# Tuning a nanobody against an AraC/XylS-type protein

The target is an HTH araC/xylS-type domain-containing protein from Paenibacillus: MREIQSKYGLQDLICWMDVIIQKWMEQTRKEMGEKKSNKLVEQVKHYVEMNYAEEISFEAIAKGLFVHPKYLSQLFKRVTGENFVSYVNGYRIQRAMELLQSGHYMVYEVSEMTGFRNATYFSQVFKMLTGKSPSEVG

The starting binder is a 113-residue nanobody: QVQLQESGGGLVQAGGSLRLSCAASGNISSPNYMGWYRQAPGKEREFVAAIFRGGSTNYADSVKGRFTISRDNAKNTVYLQMNSLKPEDTAVYYCASGAGEYWGQGTQVTVSS

Folding the sequences together gives this model.
Amino acid sequence: MREIQSKYGLQDLICWMDVIIQKWMEQTRKEMGEKKSNKLVEQVKHYVEMNYAEEISFEAIAKGLFVHPKYLSQLFKRVTGENFVSYVNGYRIQRAMELLQSGHYMVYEVSEMTGFRNATYFSQVFKMLTGKSPSEVG
Amino acid sequence: QVQLQESGGGLVQAGGSLRLSCAASGNISSPNYMGWYRQAPGKEREFVAAIFRGGSTNYADSVKGRFTISRDNAKNTVYLQMNSLKPEDTAVYYCASGAGEYWGQGTQVTVSS
């Protein structure tokens, strides 16, 4: 009785424990990968916050993080819900709104101060994101 | 891939209120920008309201004082509280992220006189 139950019970338990251990290892591996991915994205965001007024090369950012640009681009979109260009534009427009509302700067100055190289493009993005032209604010 | 789903539309009498929700799949608690736009029949899509990550908001003049945009990052959801509704507010309402890169399918709002 005990030997028969021990054989079937032990083998079933060992197989079941192996399945559970493999699932735990997979979940742990997944969780560590997510933590690394979030750190990479936060580093990209930090770079934008510190450098938004200058020309930004996504390829240079990826090189500095030791990842392929295509991987980083897809990761950034998956984690943040927007592509890199849109993220940069959003950050720049938020800063531009603050500068225009201060009353101290002309529209063209704000465009340059926030890293836009094309004043027409600046105005288009600004209006799309805020509902107003830059001249209506500043 | 990010997907946006609007809800909360419907038929309401003038002077009434509705609350639209935009639920996002994936991890979109991080976008710098979430916006609401609307399109009435025969008209172009127009800006309604937007909220940035830092909490600053912008409104079209036609809705300022009546509509309030807010976000709940824990739920990955953006809301549009619409008060004092007018027949002119009748439209399909869309939420967007990424400066128009991602759009929802839209929710109909109809305001009867």

The site combines target helices, including Lys77 to Thr80, Ser86 to Met97 and Met128 to Thr130, with loops at Gly81 to Asn83 and Gly131 to Lys132. The nanobody meets it with its framework and all three CDR loops, numbered here sequentially along the chain.

All structures and binding changes are computed, not measured. Each variant is built on and compared with the reference, the best design so far.

## 1. p.Gly98Trp

Gly98 in CDR3 hydrogen-bonds through its backbone to target Ser86. Variant p.Gly98Trp is predicted to be strongly affinity-lowering. No reliable binding arrangement emerges, perhaps because the bulky indole cannot fit so close to the target. The reference stands.

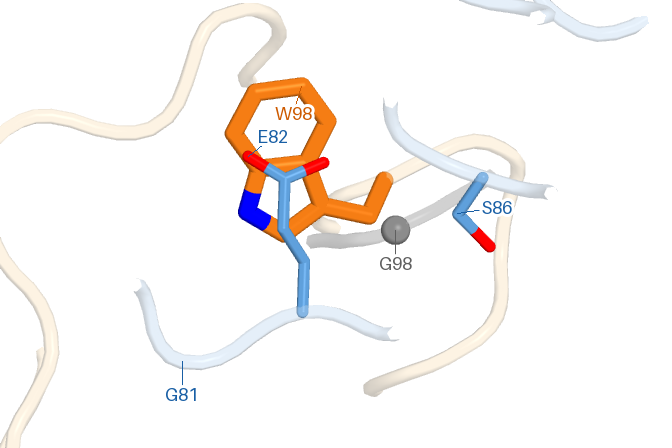
The p.Gly98Trp site, with the old residue gray, the new side chain orange, and target Gly81, Glu82 and Ser86 blue. These views use one predicted model apiece and draw its polar contacts as dashes; a bond that most other predictions lack is treated as absent in the text.

## 2. p.Arg53Tyr

Arg53 in CDR2 sits near another positive charge, target Lys45. The sequence containing p.Arg53Tyr is predicted to bind far more tightly. Tyr53 forms a backbone hydrogen bond with target Gln94, while binder Ile28 and Phe52 gain packing against target Thr80 and Ile93, respectively. Relief of charge repulsion probably contributes. This becomes the reference.

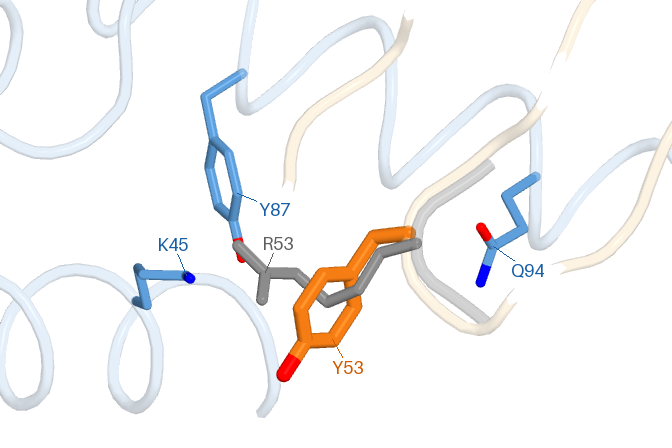
Mutation p.Arg53Tyr beside target Lys45, Tyr87 and Gln94.

## 3. p.Gly98Asn

Asparagine replaces the glycine whose backbone bonds to target Ser86. With p.Gly98Asn, modelled affinity falls sharply. Asn98 rests against target Glu82, but the Ser86 bond disappears, as do contacts with target Gly81, Ile93 and Met128. In this setting, the added side chain seems to displace CDR3. Gly98 stays.

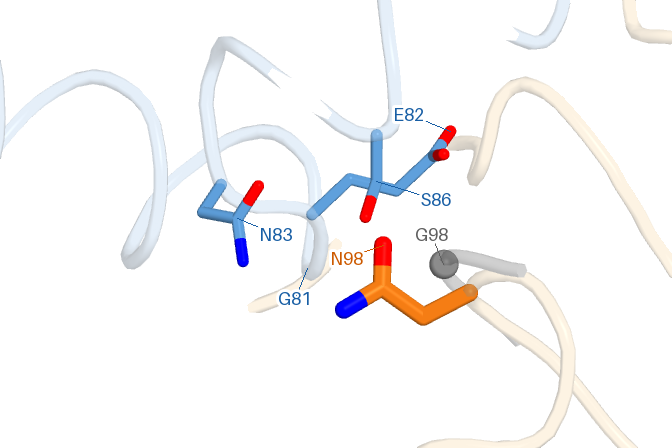
Mutation p.Gly98Asn with target Gly81, Glu82, Asn83 and Ser86.

## 4. p.Ile28Tyr

Ile28 in CDR1 lies against target Thr80 and Gly81. I'd call p.Ile28Tyr a loser for predicted binding. Tyr28 packs against target Arg78 and Val79 instead, bonding backbone to backbone with Arg78. Other contacts form too, but binder Phe52, Ser97 and Trp103 lose theirs with target Ile93, Gly81 and Met128. The larger ring may shift the nanobody's seating, and it is not kept.

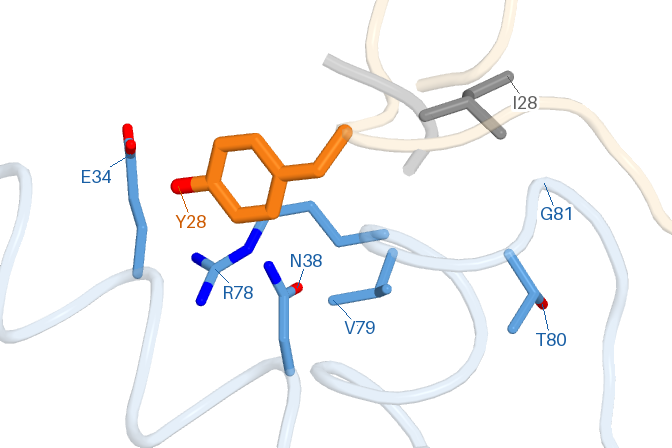
Mutation p.Ile28Tyr near target Arg78, Val79, Thr80 and Gly81.

## 5. p.Ala99Arg

Ala99 in CDR3 nestles against target Leu129. Taken alone, the p.Ala99Arg variant is expected to bind far less tightly than the reference. The complex has no dependable predicted structure. A long, charged side chain probably suits this hydrophobic spot poorly, and alanine remains.

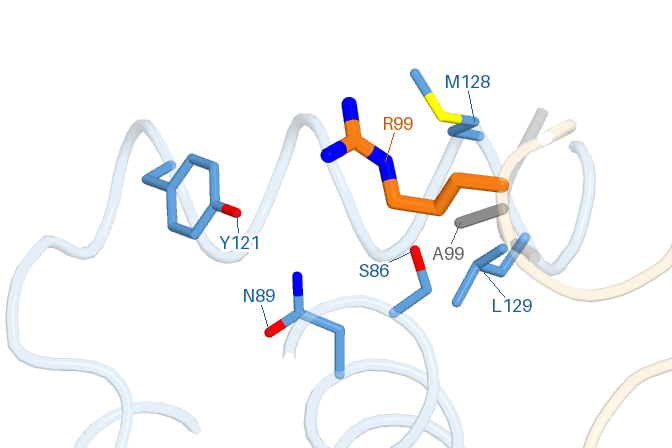
Mutation p.Ala99Arg among target Ser86, Met128 and Leu129.

## 6. p.Ser30Lys/p.Tyr33Phe/p.Tyr53Thr

In CDR1, Ser30 grazes target Lys45, Val79 and Thr80, while Tyr33 packs against target Leu129 and bonds to its backbone. Binder Tyr53 has its backbone bond to target Gln94. The triple variant is predicted to be affinity-lowering.

Lys30 remains peripheral, Phe33 keeps the packing but has no hydroxyl for the bond, and Thr53 only brushes Gln94. Either lost bond could matter, but the effects cannot be separated. None of the three is kept.

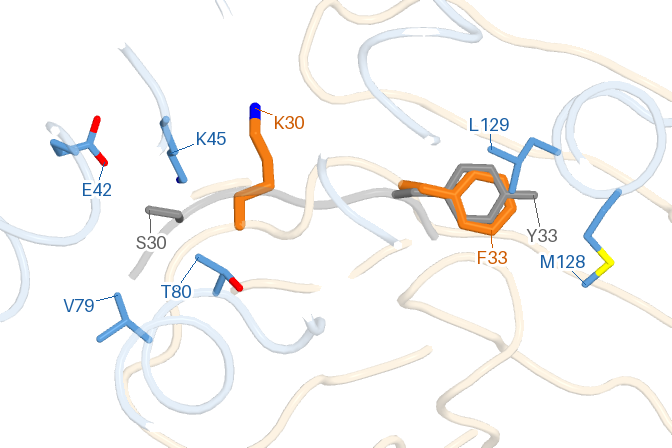
Mutations p.Tyr33Phe and p.Ser30Lys with target Lys45, Val79, Thr80 and Leu129.

## 7. p.Glu101Asp

Glu101 in CDR3 touches and hydrogen-bonds to target Asn83. The sequence containing p.Glu101Asp is computed to bind more tightly. Asp101 keeps those contacts and adds bonds to target Ser86 and the Asn83 backbone. The shorter side chain seems to place its carboxylate well enough to outweigh the nearby negative charge of target Glu82. Asp101 joins Tyr53 in the reference.

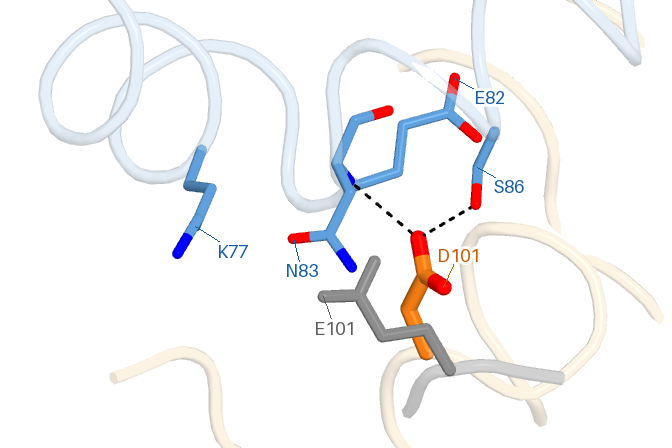
Mutation p.Glu101Asp beside target Lys77, Glu82, Asn83 and Ser86.

## 8. p.Gly98Asn

Binder Gly98, still bonded to target Ser86, becomes asparagine again, now alongside Asp101. With p.Gly98Asn, predicted affinity drops steeply. No convincing bound structure emerges, so there are no contacts to explain the drop. The reference is unchanged.

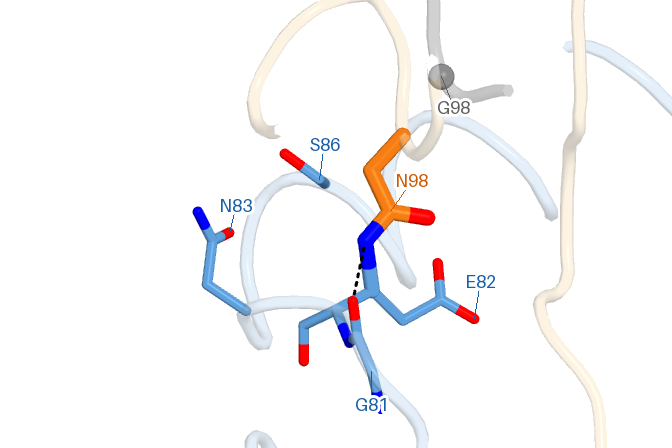
Mutation p.Gly98Asn near target Gly81, Glu82, Asn83 and Ser86.

## 9. p.Asn27Lys/p.Gly54Ser/p.Ser56Ile

Asn27 in CDR1 skims target Arg78 and Val79. In CDR2, Gly54 has no lasting contact and Ser56 lightly touches target Gln94. I'd call this combination a heavy loser for predicted binding.

Lys27 finds no stable partner, Ser54 bonds to target Gln94, and Ile56 grazes target Glu98. Binder Ser29 and Ser30 lose bonds to target Asn38 and Lys45, although CDR1 gains others. That rearrangement may be costly, but no single mutation can be blamed. The set is dropped.

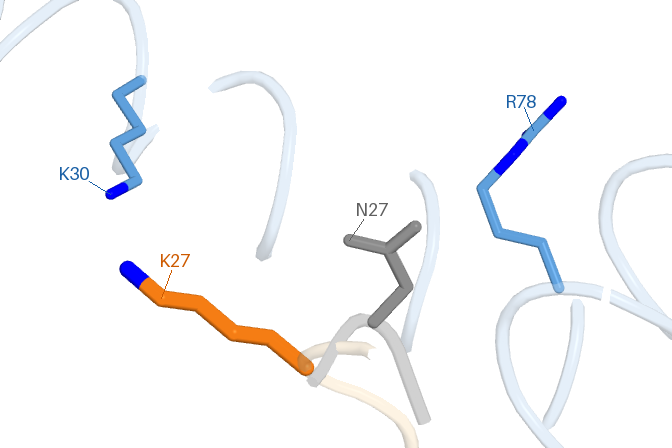
Mutation p.Asn27Lys with target Lys30 and Arg78.

## 10. p.Asn27Lys/p.Asn58Pro/p.Gly98Asn

Binder Asn27 skims target Arg78 and Val79, Asn58 in CDR2 leans on target Thr130, and Gly98 bonds to target Ser86. Taken as a whole, this variant is expected to bind more tightly than the reference.

Lys27 makes no persistent contact, and Pro58 stays against Thr130. Asn98 hydrogen-bonds to target Glu82 and the Ser86 backbone, packing against both residues and Leu129. Since asparagine alone fares badly on the same reference, its fit apparently depends on one or both companions, perhaps through proline restricting the backbone. All three carry forward.

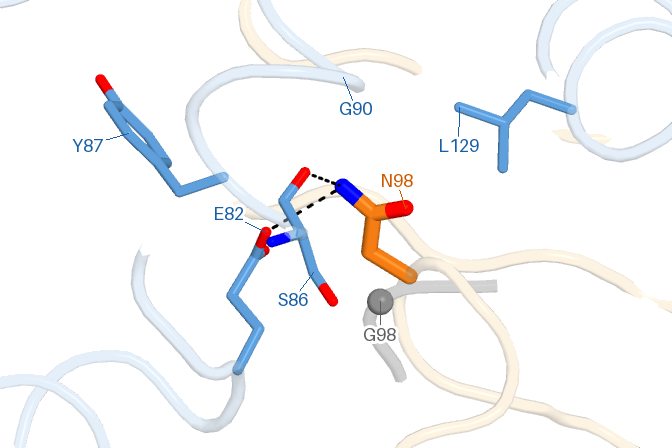
Mutation p.Gly98Asn among target Glu82, Ser86 and Leu129.

## 11. p.Tyr33Ile

Binder Tyr33 holds target Leu129 through packing and a bond to its backbone. Variant p.Tyr33Ile is computed to be strongly affinity-lowering. Ile33 touches target Gly90 and Leu129 but cannot supply the bond, and binder Ser29, Phe47 and Tyr53 lose some packing. Hydrophobic contact alone seems insufficient, so tyrosine stays.

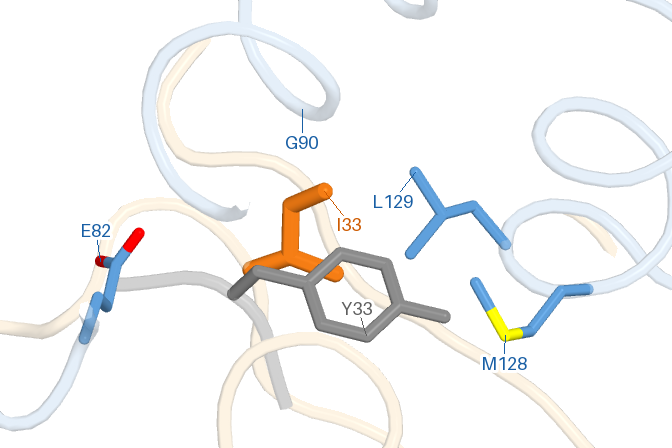
Mutation p.Tyr33Ile beside target Glu82, Gly90, Met128 and Leu129.

## 12. p.Ser29Leu

Ser29 in CDR1 bonds to target Lys45, pairs backbones with Val79, and packs against Val79 and Thr80. I'd call p.Ser29Leu neutral for predicted binding. Leu29 keeps the Val79 interactions and trades the others for packing against target Glu42, while binder Lys27 gains a salt bridge to target Glu34. Gains and losses plausibly cancel, and the reference keeps serine.

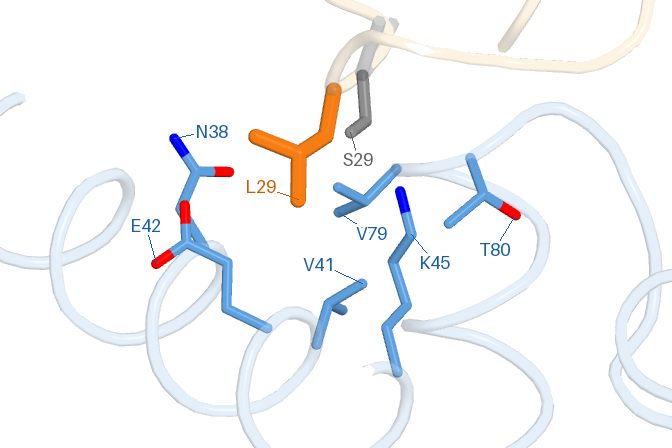
Mutation p.Ser29Leu near target Glu42, Lys45, Val79 and Thr80.

## 13. p.Tyr33Gln

Glutamine replaces binder Tyr33, which rests on target Leu129 and bonds to its backbone. The sequence containing p.Tyr33Gln is predicted to bind far more loosely. Gln33 preserves both interactions, yet binder Ser29 loses packing against target Val79, and Tyr53 loses its hold on target Glu82. Isoleucine causes similar losses, suggesting that the aromatic ring helps position the surrounding loops. Tyr33 remains.

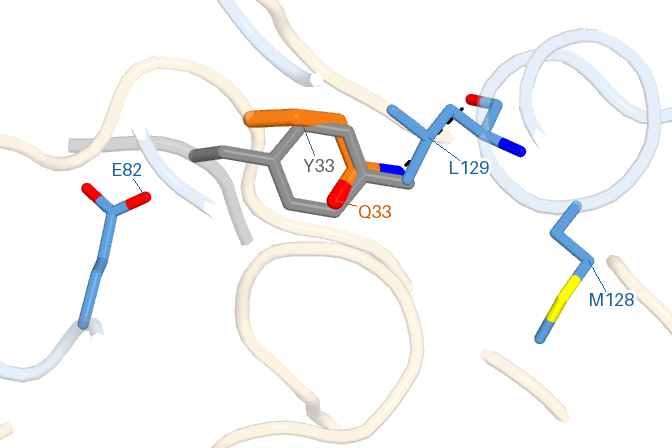
Mutation p.Tyr33Gln with target Glu82, Met128 and Leu129.

## 14. p.Ser97Asp

Ser97 in CDR3 now makes only glancing contact with target Gly81. With p.Ser97Asp, computed affinity falls a long way. Asp97 is just as peripheral, but binder Asp101 loses its bonds to target Asn83 and Ser86. Another negative charge near Asp101 and target Glu82 may disrupt that network. Serine is retained.

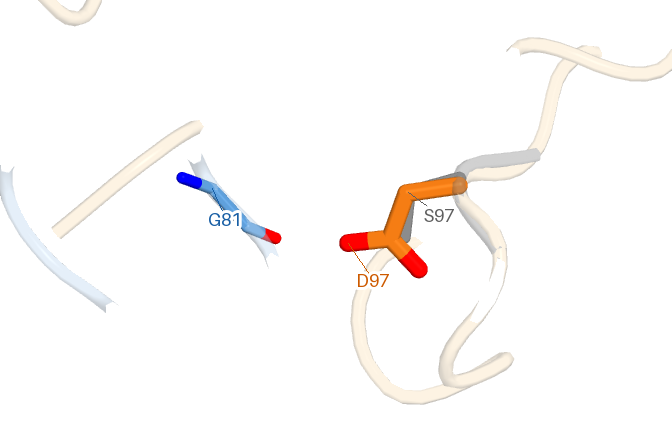
Mutation p.Ser97Asp beside target Gly81.

## 15. p.Phe52Leu

Phe52 in CDR2 covers target Ile93, Gln94, Met97, Leu129 and Thr130. On its own, p.Phe52Leu is expected to make binding far weaker than in the reference. Leu52 loses Ile93 and scarcely reaches the others. Though hydrophobic, leucine probably lacks the breadth to span this patch, and Phe52 stays.

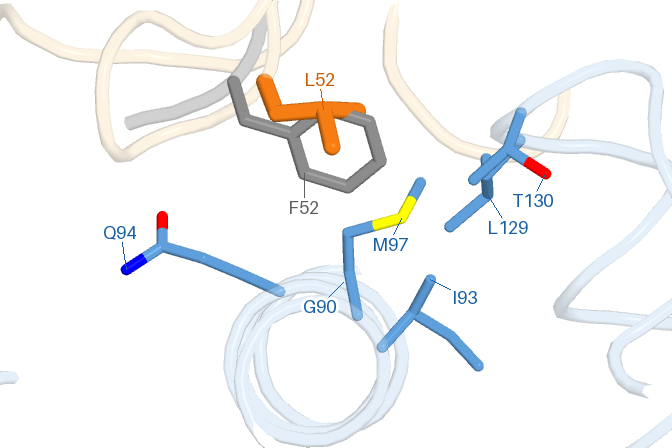
Mutation p.Phe52Leu among target Ile93, Gln94, Met97, Leu129 and Thr130.

## What this target wants

The best design is variant 10, which carries p.Asn27Lys/p.Arg53Tyr/p.Asn58Pro/p.Gly98Asn/p.Glu101Asp and is predicted to bind far better than the starting nanobody.

Its sequence is: QVQLQESGGGLVQAGGSLRLSCAASGKISSPNYMGWYRQAPGKEREFVAAIFYGGSTPYADSVKGRFTISRDNAKNTVYLQMNSLKPEDTAVYYCASNAGDYWGQGTQVTVSS

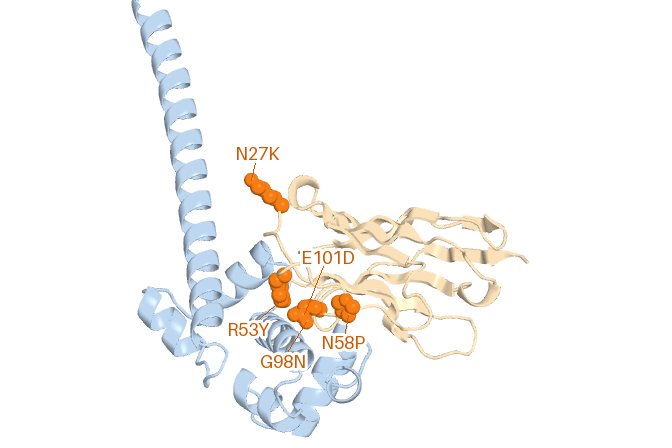
The final complex, with the target pale blue, the binder pale orange, and side chains that differ from the start as orange spheres.

The predictions favor aromatic residues at three binder positions. Tyr33 packs against and bonds to target Leu129, Phe52 spans the patch around target Ile93 and Met97, and Tyr53 lies against target Tyr87, Gly90 and Tyr91 while bonding to Glu82 and Gln94. Framework residues Tyr37, Phe47 and Asp61 engage target Met128 through Lys132, though no variant tests them.

In CDR3, they favor short polar side chains facing target Glu82, Asn83 and Ser86: Asp101, and Asn98 when accompanied by Lys27 and Pro58. Without that pair, glycine is preferred at 98. In CDR1, position 29 tolerates serine or leucine, both keeping the backbone bond to target Val79.

The predictions disfavor arginine at binder position 53 or 99, aspartate at 97, tryptophan at 98, tyrosine at 28, and giving up the ring at 33 or 52. A mutation's own contacts are only part of its effect, so check what the neighboring loops lose as well.